Substitutions in a minibinder modelled against a Chitinophagales translational machinery protein

The target was a translational machinery protein from Chitinophagales, possibly a single domain of it.

Target sequence: MKQNDKKQYAGVWLDNHKAIIISSSSTENGDYKILDKVKANEGHSGGSEHSINNAKQSDLLKYFKSISSRLINYDEILIFGPGKSQEQFQNHLLEDAQFKSKQISIDSAEQLTDPQIIAKVRAFFKSRQS

Starting binder sequence: HHFFFSPPPGETPAERRRRLRRRRRQLIRRLENLVDWFNLMYNYYRSDGDPAKIRRLVERFVERYRELLEELRAVEAAL

Structure prediction before any mutation:
Amino acid sequence: MKQNDKKQYAGVWLDNHKAIIISSSSTENGDYKILDKVKANEGHSGGSEHSINNAKQSDLLKYFKSISSRLINYDEILIFGPGKSQEQFQNHLLEDAQFKSKQISIDSAEQLTDPQIIAKVRAFFKSRQS
Amino acid sequence: HHFFFSPPPGETPAERRRRLRRRRRQLIRRLENLVDWFNLMYNYYRSDGDPAKIRRLVERFVERYRELLEELRAVEAAL
Repeated sequence: MKQNDKKQYAGVWLDNHKAIIISSSSTENGDYKILDKVKANEGHSGGSEHSINNAKQSDLLKYFKSISSRLINYDEILIFGPGKSQEQFQNHLLEDAQFKSKQISIDSAEQLTDPQIIAKVRAFFKSRQS
Repeated sequence: HHFFFSPPPGETPAERRRRLRRRRRQLIRRLENLVDWFNLMYNYYRSDGDPAKIRRLVERFVERYRELLEELRAVEAAL
């Protein structure tokens, strides 16, 4: 069993509407930036309560799958954001066998600007690289 | 993840109790959110009619619930 000695890190800030994925563009200098943004699909309208609830659940699962598909190649993932979205996304990842070996950290966060999100991810992983 | 066994340097007994109580509340919320996630996905998978997904959901729920409950018990014992 041989593995790359240098771990790959990603941060994900998310709420119910969007997710922002941050990672380093270069492993040598640890320069973190936004690599991608994922938006939730919320374009449905009225109907029966049962039909609306199924559509919302399907949209939530599609949103989470879109995020997780971008995270496959990372060894450690920091998930943060306001509300409960970060915990529900963690629950989603725990159901996926591809994520069982990954180290997932979760944190509550207030609404942050893009530079603040990048800074949080950089600080979190810098302390783990030394 | 056994963070409560690695206290901050210089932590007083009162600071330790506050840290452990915060951790207990967080674990309770995580258990509640796990149950909410289970109910949401159970209803979704039941409508989809795929019993294999329901089986996997139940297996993951039981596994994760046991992990969180065990951690909660450890925190309560340390208080």

All structures, and the effect of every substitution, were computed predictions rather than measurements.

The binder mutant R30S scored above the starting design and became the reference. The starting design had no reliable placement on the target, whereas S30, in the first helix, formed a hydrogen bond with target E87. A short hydroxyl side chain may have fitted here more easily than a long, flexible arginine.

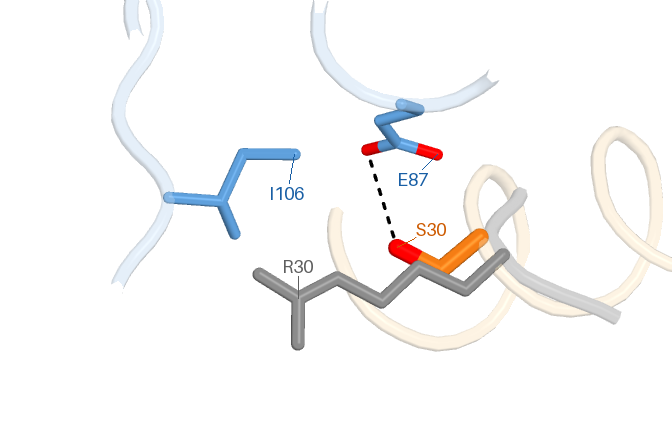
R30S with target E87 and I106; close-ups show old side chains in gray, new ones in orange and target residues in blue. Throughout, dashed lines are the polar contacts of just the one model drawn; a bond that most other predictions lack is treated as absent in the text.

L34K/D36P was disfavored by the calculation. In the reference, these first-helix residues only grazed the target, L34 at N91 and D36 at K84, yet the mutant could not be placed with confidence. Proline may have distorted the helix, although its effect could not be separated from that of the lysine.

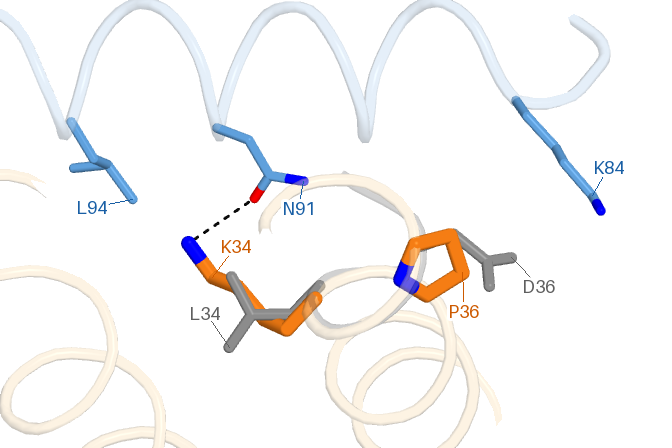
L34K/D36P with target K84, N91 and L94.

M41R/R60A/R64Y scored far below the reference and lost its defined binding mode. Binder M41 had rested on target L61. In the second helix, R60 had lain against target L94 and E95 and hydrogen-bonded to the L94 backbone, while R64 had also leaned on L94. A charge beside L61 was one plausible cost, but no substitution was isolated.

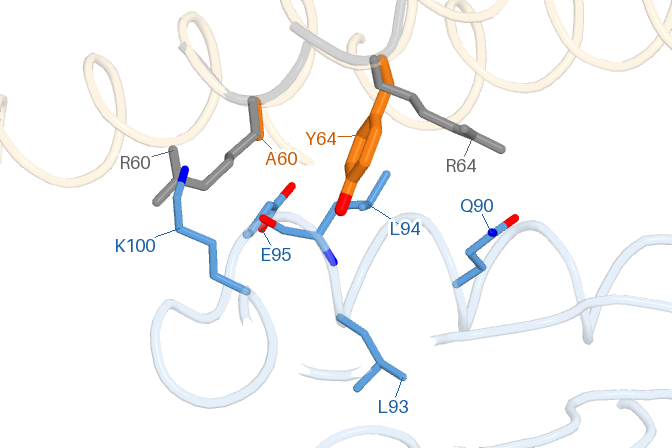
R60A and R64Y, overlaid on the reference pose, with target Q90, L93, L94, E95 and K100.

With M41E alone, the modelled interface deteriorated sharply, and no dependable pose remained. Methionine had offered target L61 a flexible, nonpolar partner. A carboxylate there would probably have had to shed water without finding a compensating charge.

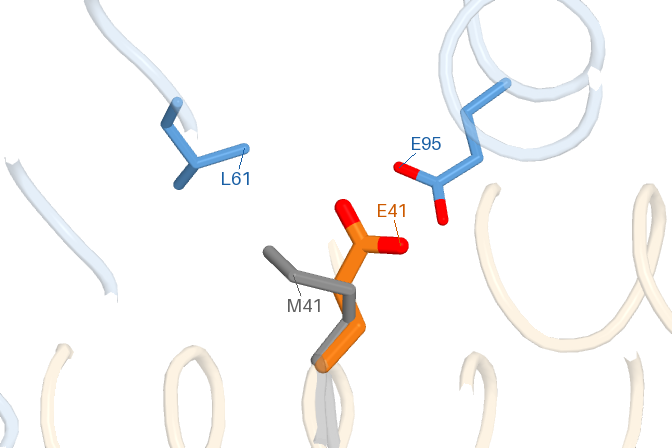
M41E, overlaid on the reference pose, with target L61 and E95.

W37G was expected to reduce affinity greatly. From the first helix, W37 had packed against target F64, Q88, N91 and H92 and donated a hydrogen bond to E95. Glycine removed the whole indole ring and also tends to destabilize helices. The resulting loss of a settled pose suggested that W37 was a central anchor.

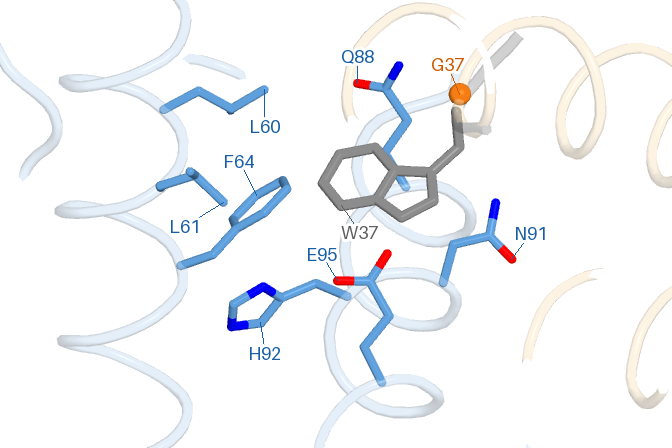
W37G, overlaid on the reference pose, with target L60, L61, F64, Q88, N91, H92 and E95.

The calculation disfavored Y44E. The tyrosine, further along the first helix, had covered target Q57, S58 and L61, and the mutant's placement was uncertain. Glutamate was probably a poor replacement for the nonpolar surface that had faced L61.

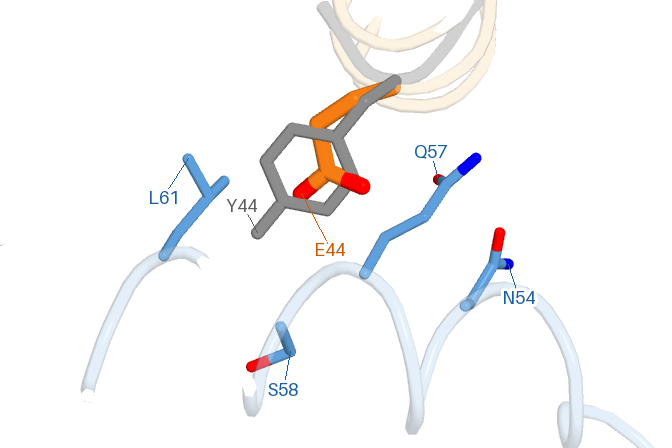
Y44E with target N54, Q57, S58 and L61.

K53R/I54V scored far above the reference, and both substitutions were carried forward. Neither second-helix position had touched the target consistently. V54 still did not, and R53 came near target K65, a like charge. Binder W37 gained packing against target L60, which may have reflected better seating, but the contacts at the substituted positions did not explain the gain.

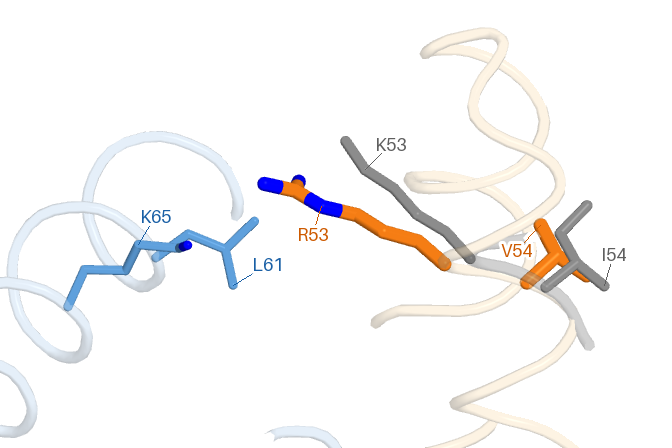
K53R/I54V with target L61 and K65.

Y44R/R64Q was strongly disfavored relative to this new reference and gave no convincing pose. It replaced both the ring lying on target Q57, S58 and L61 and the arginine lying on target L94. As with glutamate, a charge at binder position 44 may have been unsuitable, though the shorter Q64 could also have contributed.

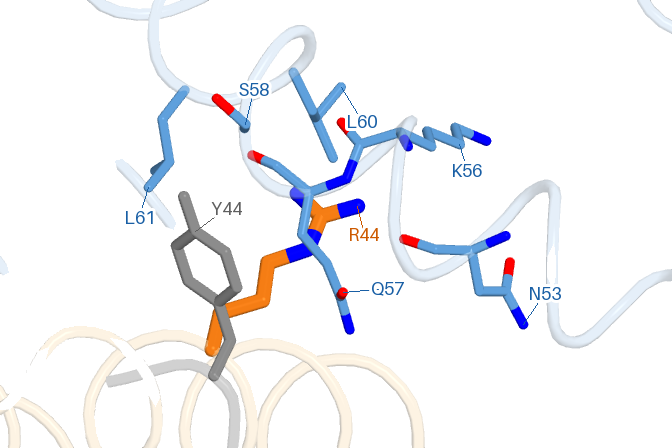
Y44R, overlaid on the reference pose, with target N53, K56, Q57, S58, L60 and L61.

For L34R/M41W/R60E, predicted affinity fell steeply and the binder's position became uncertain. Tryptophan may have been too bulky for the place M41 had filled against target L61. Glutamate at binder position 60 removed a like-charge pairing with target K100 but risked another with E95, and R34 added charge near target N91. The individual effects remained unresolved.

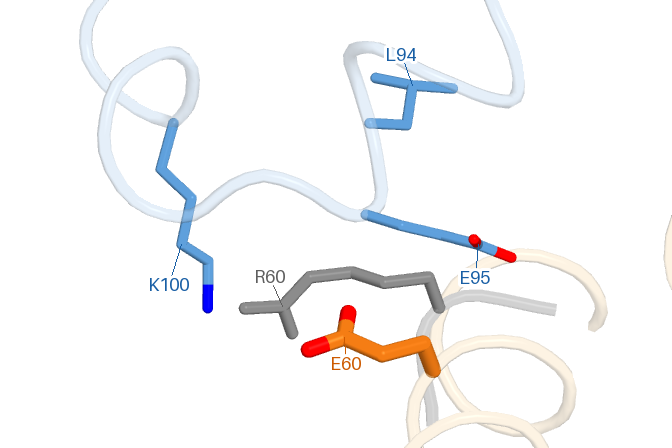
R60E with target L94, E95 and K100.

R46V scored about level with the reference and was not retained. Neither arginine nor valine at this first-helix position made a persistent contact with the target, consistent with the indifference to charge and size.

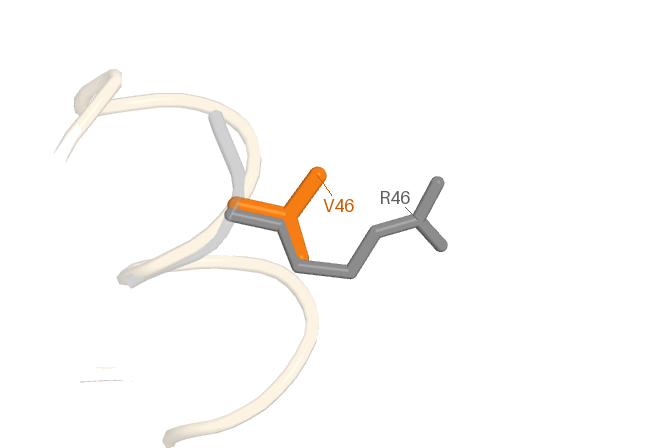
R46V, with no target residue close enough to be drawn.

The modelled interface deteriorated markedly with L34F/Y44I, which had no well-defined pose. Phenylalanine added bulk where leucine had only brushed target N91. Isoleucine kept position 44 nonpolar, but its branching next to the backbone may have suited the helix, or the surface at target Q57, S58 and L61, poorly. Either change could have been responsible.

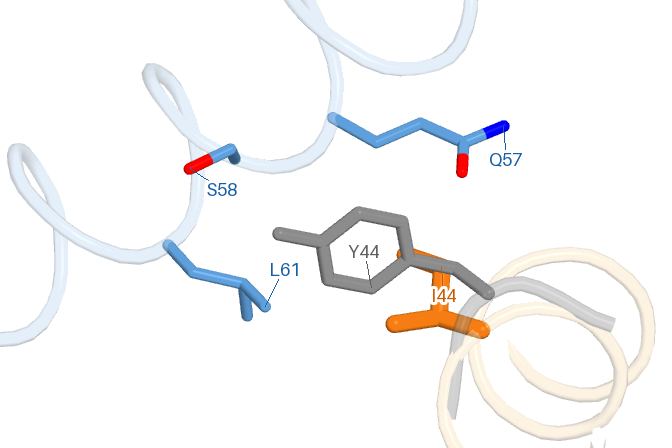
Y44I with target Q57, S58 and L61.

R29Y/Y45K scored far below the reference. R29 had made no lasting contact, whereas Y29 hydrogen-bonded to the backbone of target G83 and packed against K84 and E87. At the other end of the same helix, Y45 had hydrogen-bonded to target E95, which K45 scarcely reached despite its complementary charge. That loss may have outweighed the new contacts, although neither substitution was tested alone.

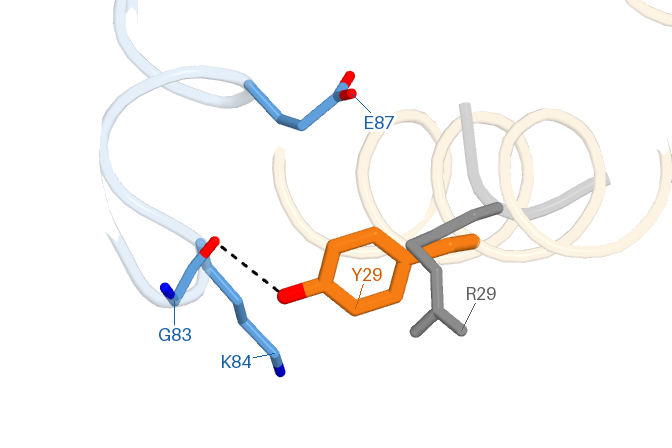
R29Y with target G83, K84 and E87.

S30A/N33E/Y45L was expected to weaken binding considerably, and no reliable pose was found. Binder S30 and N33 had hydrogen-bonded to target E87, and Y45 to target E95. None of the replacement side chains could ordinarily donate such a bond, and E33 would have faced a like charge. The result suggested that these donors mattered as a group.

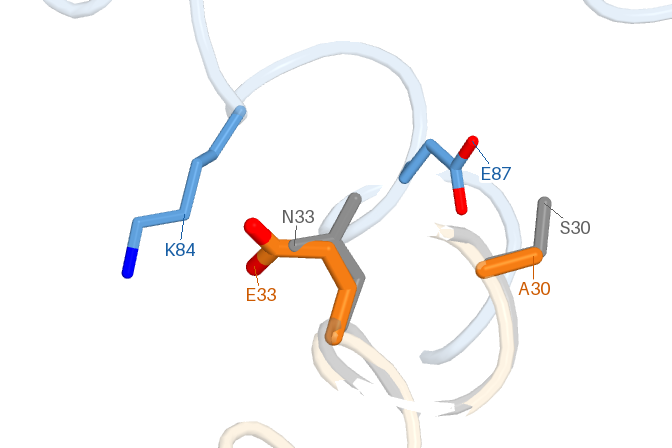
S30A and N33E, overlaid on the reference pose, with target K84 and E87.

The calculation strongly disfavored L57A/R64E, leaving the binding mode unresolved. In the second helix, L57 had lightly touched target E95 and R64 had packed on target L94. Both replacements were shorter and may have covered this patch less well, while the charge reversal brought an acid toward a region already containing E95.

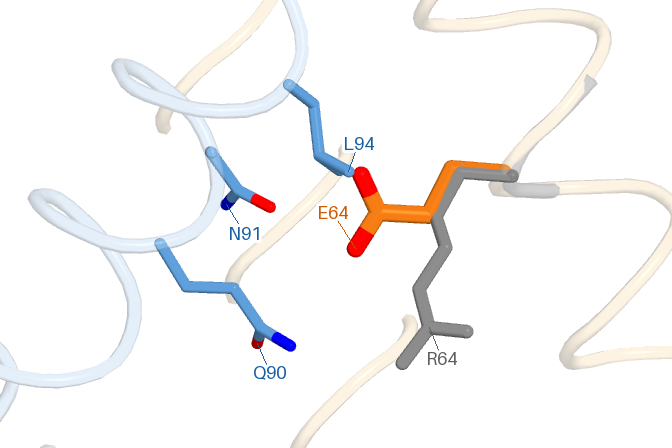
R64E, overlaid on the reference pose, with target Q90, N91 and L94.

H1N/L40M/R60A was expected to enhance affinity substantially and became the reference. The binder's first residue made no steady contact before or after, and M40 packed on target Q57 as leucine had. A60 still lay against target L94 and E95, giving up the backbone hydrogen bond but also the like-charge pairing with K100. Binder N33 lost its packing on target E87 while keeping the hydrogen bond. Relief of repulsion may have helped, but no substitution could be credited alone. The tolerance of A60 here pointed to M41R or R64Y as the likelier liability in the earlier M41R/R60A/R64Y mutant.

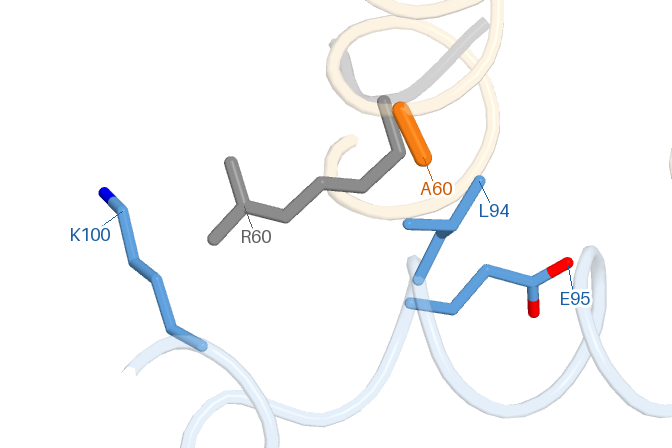
R60A with target L94, E95 and K100.

Y44L/L69V left the modelled interface about as favorable as before and was not kept. Binder Y44 had by then spanned target N54, Q57, S58 and L61; leucine reached only Q57 and S58, and binder M41 lost its contact with L61. Position 69, in the second helix, stayed clear of the target. The aromatic ring therefore appeared dispensable in this background.

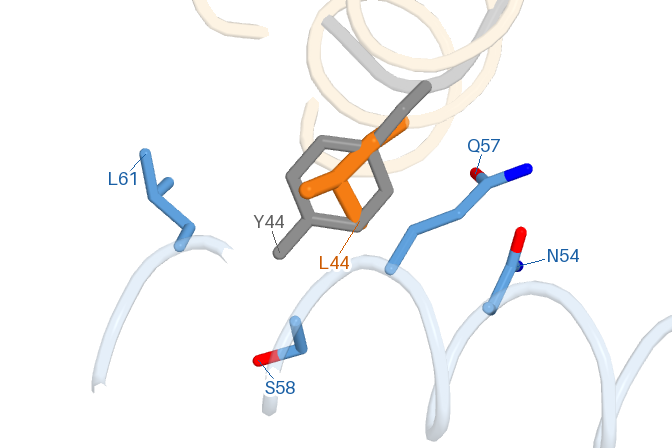
Y44L with target N54, Q57, S58 and L61.

R18A/D36E/Y44L likewise scored on a par with the reference, which was retained. Binder position 18 made no steady contact in either form. The longer E36 formed a salt bridge with target K84, which aspartate had only skimmed, and L44 packed on target Q57 and L61. The salt bridge brought no evident net benefit, perhaps because it was exposed to water or offset by the smaller footprint of leucine.

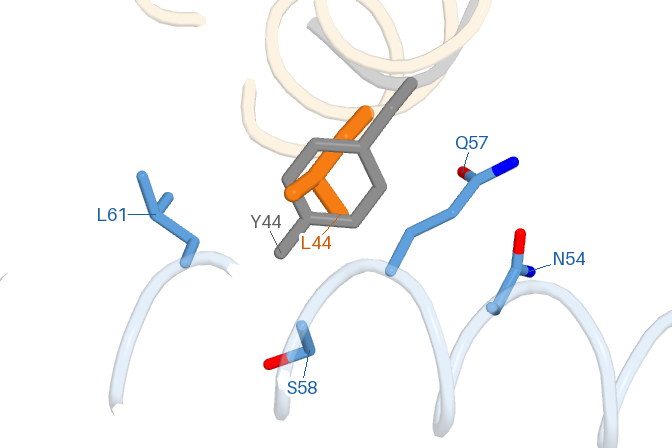
Y44L, from R18A/D36E/Y44L, with target N54, Q57, S58 and L61.

The best design overall was H1N/R30S/L40M/K53R/I54V/R60A, which scored far above the starting design and had a confidently predicted interface.

Final binder sequence: NHFFFSPPPGETPAERRRRLRRRRRQLIRSLENLVDWFNMMYNYYRSDGDPARVRRLVEAFVERYRELLEELRAVEAAL

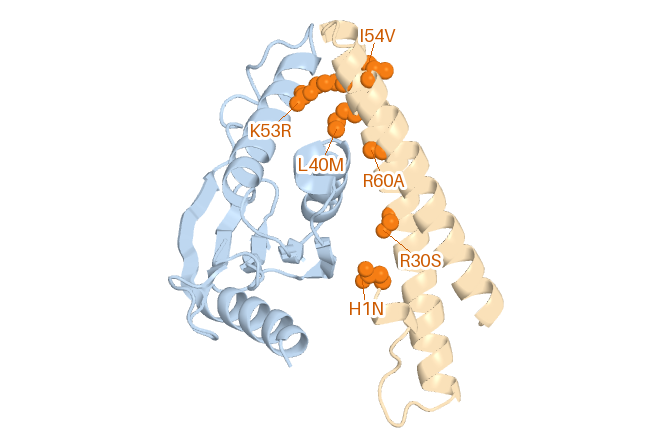
The final complex, with the target in pale blue, the binder in pale orange and side chains differing from the start as orange spheres.

Overall, the predictions favored a largely nonpolar center flanked by hydrogen-bond donors. In the binder's first helix, they favored tryptophan at 37, set against target L60, F64, Q88, N91 and H92 and bonded to E95, and methionine at 41 against target L61. Position 44 suited tyrosine, with leucine tolerated, and M40 covered target Q57. The target's glutamates were met by neutral donors, S30 and N33 for E87 and Y45 for E95. In the second helix, L57, a small A60 and a long R64 covered the patch at target L94 and E95, although the evidence for these came only from combined substitutions.

The predictions argued against removing W37 or placing charge at binder positions 41 and 44, beside target L61. More tentatively, they disfavored proline in the first helix, charged or bulkier replacements for L34, substitution of R64, and the loss of donors or addition of acids opposite target E87 and E95.